# Side-chain swaps in a minibinder against a copper resistance protein

The target is a copper resistance protein from Burkholderiaceae.

Target sequence: MNQLNYRWYRCLAPLAAFIATVAFTSSAFAHAMPQKEVPAPTTTVAAPQQVSITFDDPLEPAFSTLTLTNAKGQRVTKNKSQVAADNHKLMTLVLPALSPGRYTAHWAAVALDGHRTHGEYSFRVK

Starting binder: SDEAEERRRRIEEIERRMRRLRNKLRNGRFSSPEEARYQKAMIRRILEYLQRKLERLEREAAAA

A model of the two together, with the target as the first chain:
């Protein structure tokens, strides 16, 4: 009875189990969500010159938007947001001079696979 | 020329993206029929936009 053949069989089983585990964990969902907002949500800051959001996935520039409204719900600018040409995870809206008060950022992100996400958050200008 | 080569690269990129998006429309998995309708509406808009962009680039290539 050759015990070396039995031992080789046992060593191969762990590799098969590892491959199966990796296959189950390889699912990536392109759900672009904010990683970092500047200004940060719920903070009070000096009047910023822009609002920016860094997302965890690259965005489709033509279909992704960021707007800002004041406490009366009025858009603060007609400027369009832009996705940075050298970093498709970064979306920025250039702002006019803001009066003190509460502002709400409204974002709509489209990932490169067409998946939509959206949300809003607020900050204050002192 | 460098311009013609860059245009070819842009065309190939757009075609790859359209193939991936069409595949997601046909074979994509979504959490519900409502979610599928919501997400597929955006995919169709992107495909229309890319198709127009591709046609512009192809006209420019033919005129060059």
């Amino acid at each position: 009875m050759n015990q070396l053949n039995y031992r080789w069989y046992r060593c191969l089983a762990p590799l098969a189990a590892f491959i199966a585990t990796v296959a189950f964990t390889s699912s990536a969902f392109a759900h672009a969500m904010p990683q970092k907002e500047v200004p940060a949500p719920t903070t009070t800051v000096a009047a910023p010159q822009q609002v920016s959001i860094t997302f965890d996935d690259p965005l489709e520039p033509a279909f992704s938007t960021l707007t800002l409204t004041n406490a009366k719900g009025q858009r603060v600018t007609k400027n369009k947001s832009q996705v940075a040409a050298d970093n498709h995870k970064l979306m920025t809206l250039v702002l006019p001079a803001l009066s003190p008060g509460r502002y709400t950022a409204h974002w709509a992100a489209v990932a490169l696979d067409g998946h939509r996400t959206h949300g809003e958050y607020s900050f204050r200008v002192k | 020329s460098d311009e013609a080569e860059e245009r070819r690269r842009r065309i190939e990129e757009i075609e790859r993206r359209m193939r991936r998006l069409r595949n997601k429309l046909r074979n994509g998995r979504f959490s519900s029929p409502e979610e599928a309708r919501y997400q597929k509406a955006m995919i169709r808009r992107i495909l229309e936009y890319l198709q127009r962009k591709l046609e512009r680039l192809e006209r420019e290539a033919a005129a060059a």

All structures and outcomes here are computational predictions, not measurements of binding.

## Trial 1: S31A/Y49H

Binder S31 lies in the loop between the helices, without steady target contact, while Y49 on helix 2 rests against target A62 and F63. Computed binding goes up, and this variant becomes the template for further swaps. H49 keeps both contacts and A31 makes none, so a smaller ring appears sufficient, though neither swap can be credited individually.

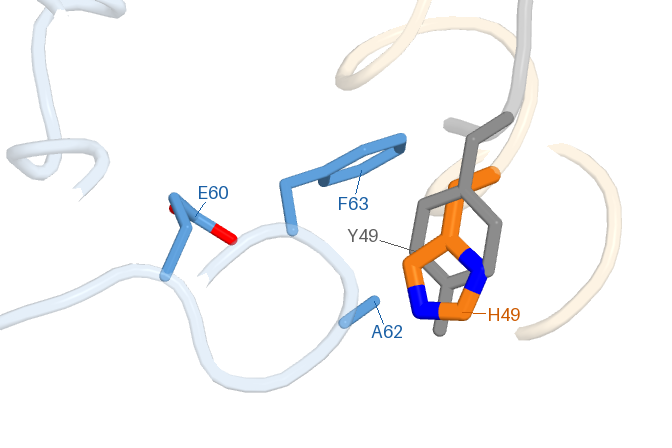
Y49H beside target E60, A62 and F63, with the old side chain gray, the new one orange and target residues blue. These views use one predicted model apiece and draw its polar contacts as dashes; the text follows the consensus of the predictions, so the two can differ.

## Trial 2: R17Y/M42S/I46V/H49V

R17 on helix 1 forms a salt bridge with target E60. On helix 2, M42 touches target F63, V110, G114 and R116, I46 touches E60 and F63, and H49 touches A62 and F63. Predicted affinity is far lower, and the template stays. No reliable pose emerges, plausibly because three side chains around target F63 shrink while a salt bridge is removed.

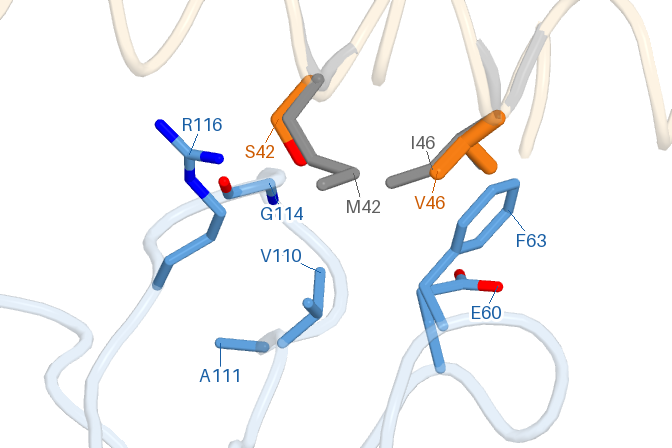
I46V and M42S, overlaid on the earlier pose, near target F63, V110 and G114.

## Trial 3: R29H/L50K

Neither R29 in the binder's loop nor L50 on helix 2 steadily touches the target. The predicted effect is positive, and both swaps enter the template. K50 forms a salt bridge with target E60, which R17 relinquishes, while H29 makes no contact. Lysine here may be the better-placed partner for the carboxylate, although its effect is not isolated.

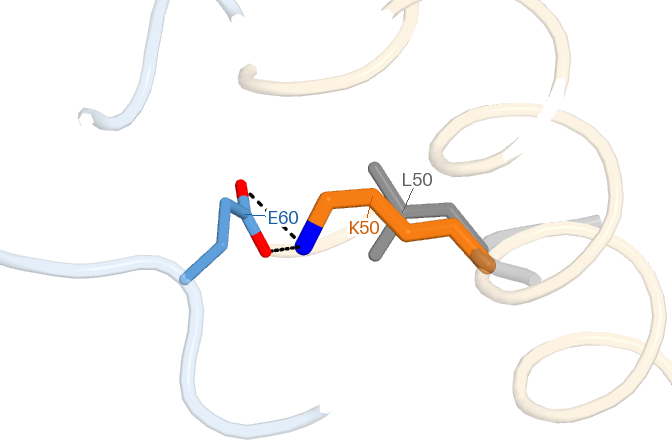
L50K with target E60.

## Trial 4: I43E

I43 on helix 2 lies against target D113. This swap is expected to hurt badly and is discarded. The complex has no dependable pose, probably because glutamate replaces nonpolar packing with a negative charge beside an aspartate.

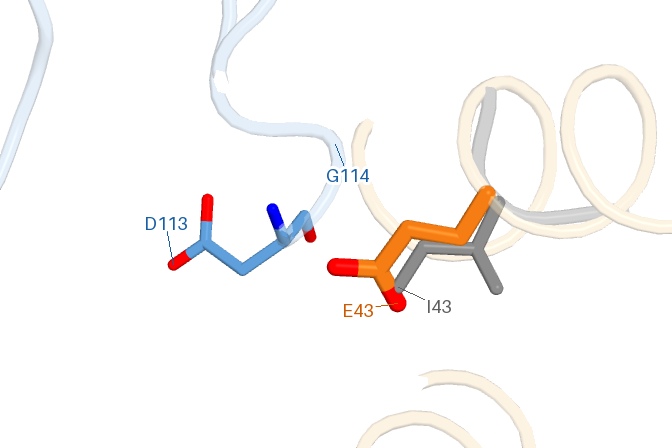
I43E, overlaid on the earlier pose, near target D113 and G114.

## Trial 5: Q39T

Q39 on helix 2 hydrogen-bonds to the backbone of target D113 and touches G114 and H115. Computed binding is essentially unchanged, so the template keeps glutamine. T39 retains the packing but not the hydrogen bond. Binder K24 gains packing and a salt bridge with D113 as I43 loses contact with it, so the changes may cancel.

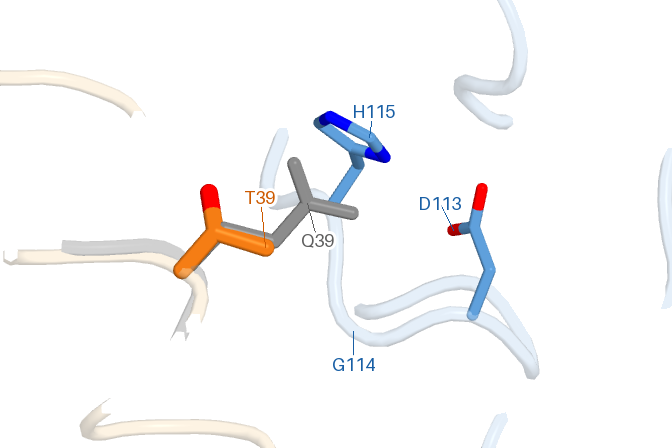
Q39T beside target D113, G114 and H115.

## Trial 6: H29P

H29 in the binder's loop has no lasting target contact. Predicted affinity is higher, and proline joins the template. P29 also makes no contact, and binder M42 stops touching target R116. The contacts do not explain the gain; proline may stiffen the loop in a favorable shape.

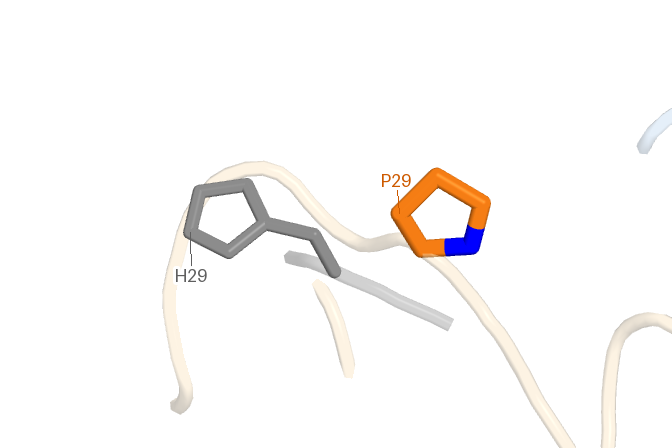
H29P, with no target residue close enough to draw.

## Trial 7: Q39E/I46S

Q39 engages the target's D113–H115 stretch, and I46 rests on target E60 and F63. Computed binding goes down steeply, leaving the template unchanged. The binder cannot be placed reliably. Glutamate cannot donate glutamine's hydrogen bond and brings negative charge near D113, while serine offers little nonpolar surface; either could be responsible.

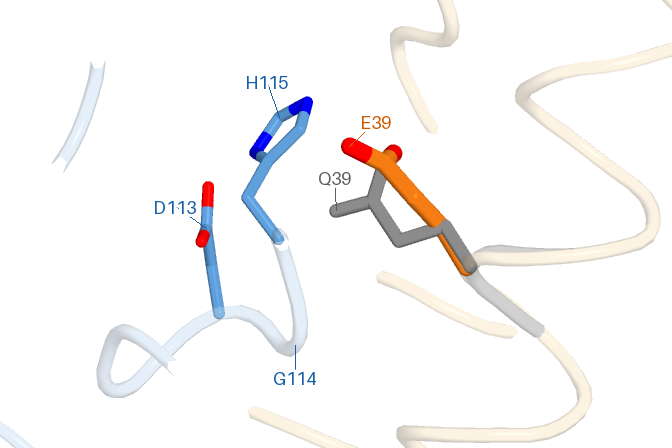
Q39E, overlaid on the earlier pose, near target D113, G114 and H115.

## Trial 8: R17E/I46F

R17 now only grazes target H88 and L112, while I46 contacts target E60 and F63. The predicted effect is strongly negative, and the pair is dropped. The pose is uncertain. Phenylalanine may crowd the space isoleucine fills, or E17 may repel nearby target E60.

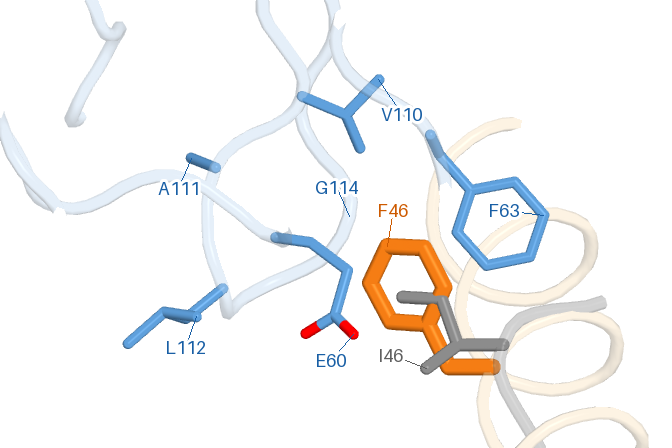
I46F among target E60, F63, V110 and G114.

## Trial 9: E35Q/I46L

E35 on helix 2 has no steady partner, whereas I46 sits against target E60 and F63. Predicted affinity is much lower, so the template stands. No convincing pose is found. Leucine matches isoleucine in size but branches differently, suggesting that shape matters here, though E35Q may contribute.

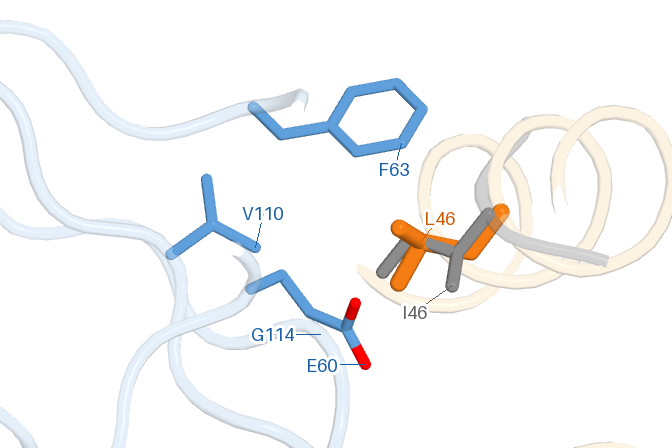
I46L, overlaid on the earlier pose, near target E60, F63, V110 and G114.

## Trial 10: R17E/I46S

These swaps replace R17's faint contacts with target H88 and L112 and I46's packing against target E60 and F63. Together they are expected to hurt severely, and neither is kept. The placement is unreliable. Serine probably leaves a gap beside F63, but the charge reversal at 17 confounds that reading.

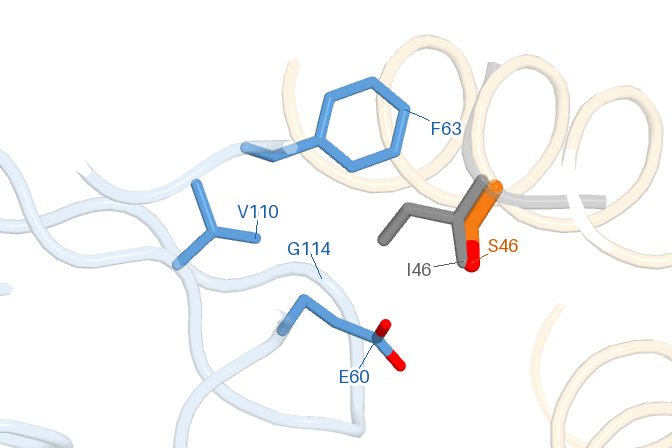
I46S, overlaid on the earlier pose, near target E60, F63, V110 and G114.

## Trial 11: K24E/E35M/I43F/K50R

K24 on helix 1 brushes target D113, I43 leans on that same residue, K50 pairs with target E60, and E35 has no regular contact. Computed binding goes down sharply, and the template is retained. With no trustworthy pose, the cause is unresolved; repulsion between E24 and D113 and crowding by F43 are both candidates.

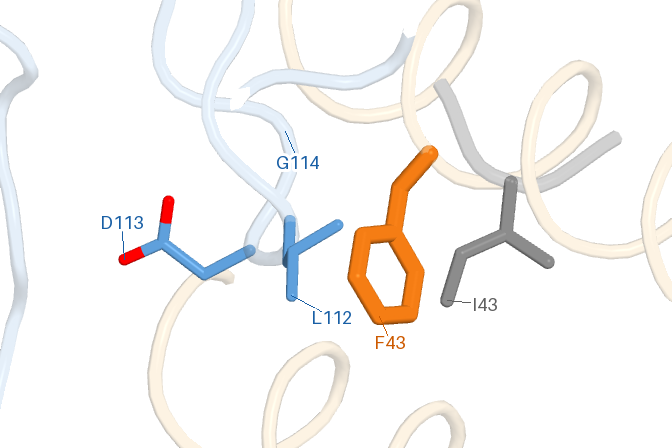
I43F beside target L112, D113 and G114.

## Trial 12: E35D

Binder E35 makes no persistent contact with the target. The predicted effect is negative, so glutamate stays. D35 finds no partner either. Elsewhere, binder M42 regains contact with target R116, and binder R45 approaches that same positive side chain. This repulsion, or aspartate's weaker helix preference, may account for the loss in this setting.

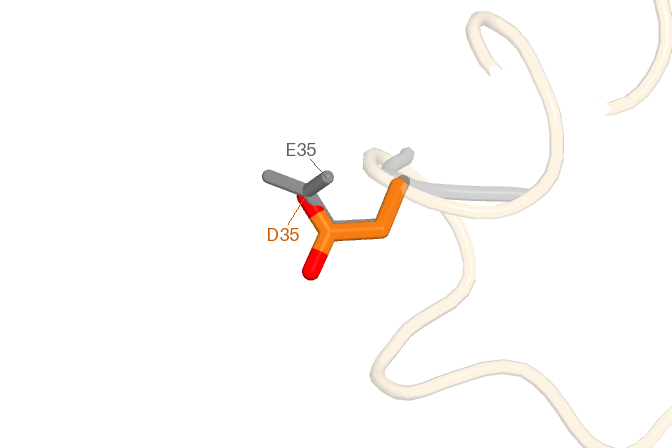
E35D, with the old binder overlaid on the new pose and no target residue close enough to draw.

## Trial 13: R17F/E35K/R45K/K50T

R17 skims target H88 and L112, and E35 lacks a partner. R45 on helix 2 rests on target F63, and K50 forms the salt bridge to target E60. Predicted affinity is far lower, and all four swaps are set aside. No pose is dependable. Removing the positive charges at both 17 and 50 may leave E60 unpaired, although the other swaps could also matter.

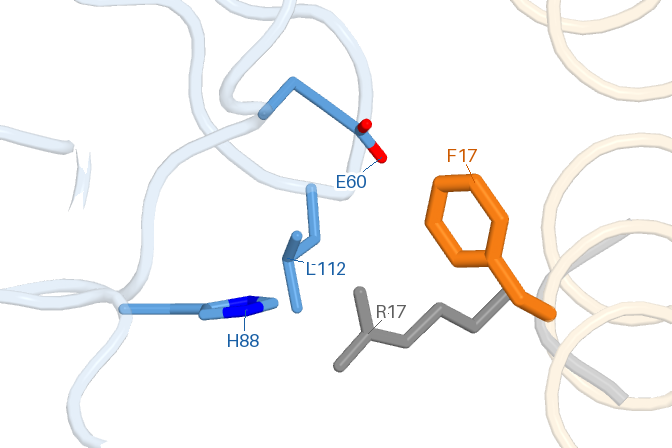
R17F, overlaid on the earlier pose, near target E60, H88 and L112.

## Trial 14: E58A

E58, late in helix 2, has no steady target contact. The predicted effect is neutral, and the template is unchanged. A58 likewise touches nothing on the target, consistent with a position outside the interface.

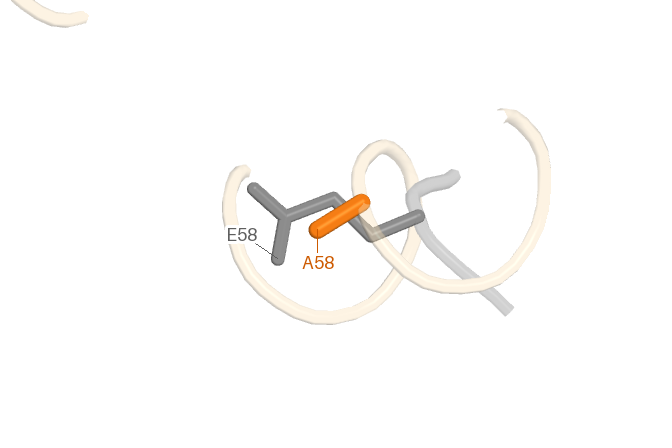
E58A, with no target residue near enough to draw.

## Trial 15: P33R

P33, early in helix 2, does not regularly contact the target. Computed binding stays about level, so proline remains. R33 gains no partner, and binder R17 settles against target L112, apparently with little consequence.

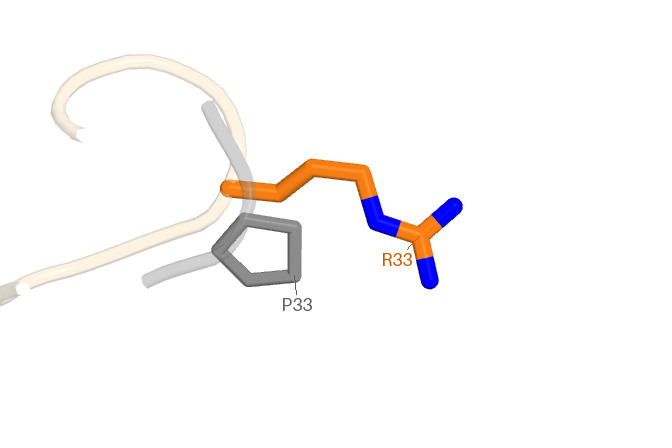
P33R, with no target residue close enough to show.

## Trial 16: K24R/R45K

K24 lightly touches target D113, and R45 lies on target F63. Although both swaps preserve charge, they are expected to hurt greatly and are not adopted. R24 packs against D113, forms a salt bridge with it and hydrogen-bonds to its backbone. K45 still touches F63, while binder I43 loses D113. These contacts do not readily explain so large a drop, and neither swap is isolated.

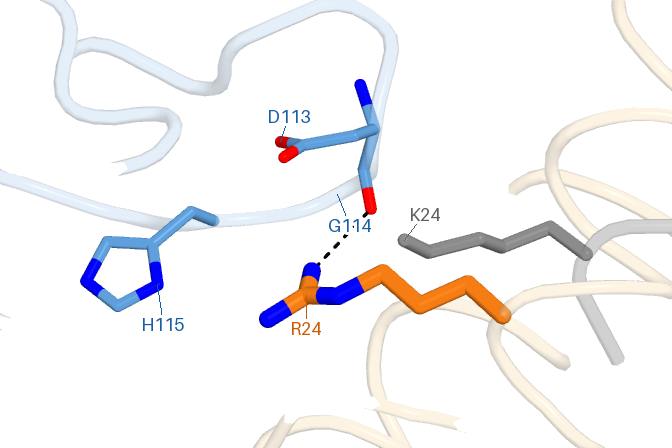
K24R beside target D113, G114 and H115.

## Trial 17: L21F

L21 on helix 1 packs against target D113. Predicted affinity is lower, and leucine is kept. F21 reaches target E60 and L112 as well as D113, and binder A31 meets target F29, but I43 loses D113. The larger ring may shift the binder into a poorer fit despite touching more residues.

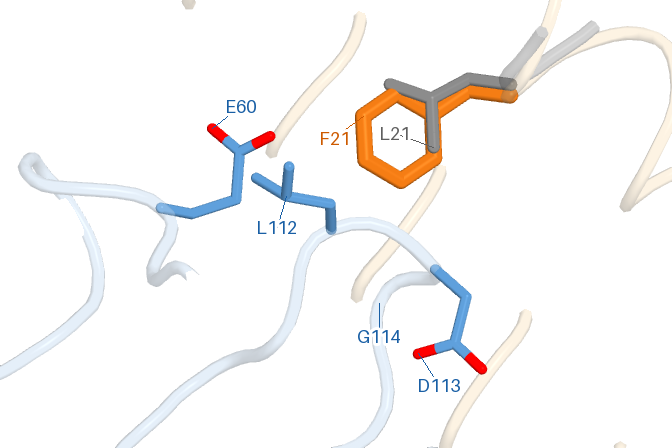
L21F among target E60, L112, D113 and G114.

## Trial 18: E6D/E35D/Q39T/R45L

E6 on helix 1 and E35 have no steady contacts. Q39 hydrogen-bonds to the backbone of target D113 and touches G114 and H115, while R45 rests on target F63. Computed binding goes up, and this variant becomes the template.

D35 hydrogen-bonds to target H115, T39 touches G114, L45 keeps F63, and D6 has no partner. Binder K24 and A31 gain packing with target D113 and F29, respectively, while I43 loses D113. Alone, E35D lowers computed binding and Q39T leaves it level, so context appears to matter. Leucine may help by covering F63 without a positive charge near target R116, but it is not tested separately.

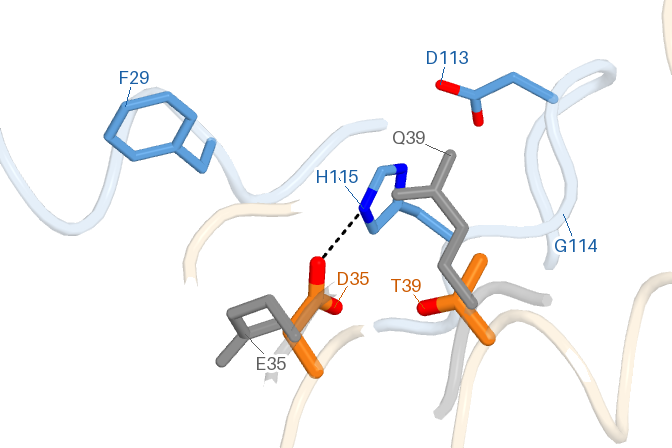
Q39T and E35D with target F29, D113, G114 and H115.

## What the predictions favor

The best design, from trial 18, carries E6D/R29P/S31A/E35D/Q39T/R45L/Y49H/L50K. Its modelled interface is confident, and its predicted affinity is much higher than the starting binder's.

Final binder: SDEAEDRRRRIEEIERRMRRLRNKLRNGPFASPEDARYTKAMIRLILEHKQRKLERLEREAAAA

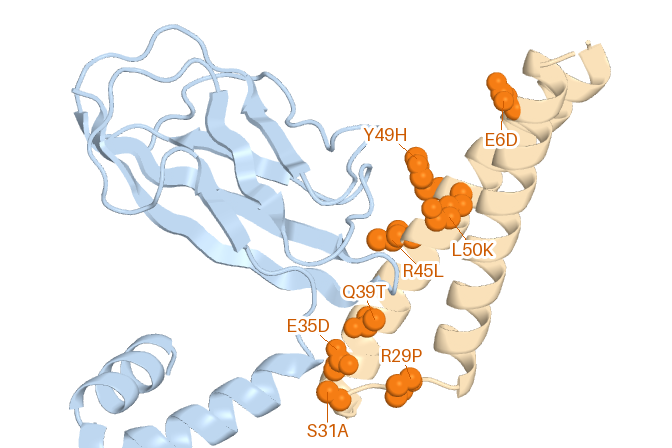
The final complex, with the target pale blue, the binder pale orange and side chains that differ from the start as orange spheres.

The predictions favor uncharged packing around target F63, supplied by binder M42, L45, I46 and H49. M42 extends to target V110 and G114, and H49 covers A62. Isoleucine is the safest choice at 46: every replacement accompanies a large predicted loss, though always alongside other swaps.

The target's acidic residues are matched by lysines, binder K50 with E60 and K24 with D113, and leucine suits position 21 beside D113. Short side chains complete the interface, with binder D35 at target H115, T39 at G114 and A31 at F29. Proline is favored at binder position 29, even without target contact.

The models argue against glutamate at 43, phenylalanine at 21, and aspartate at 35 as a lone swap. More tentatively, they discourage other acidic residues facing target E60 or D113, positive charge near target R116, and smaller side chains in the cluster around target F63 when several are trimmed together.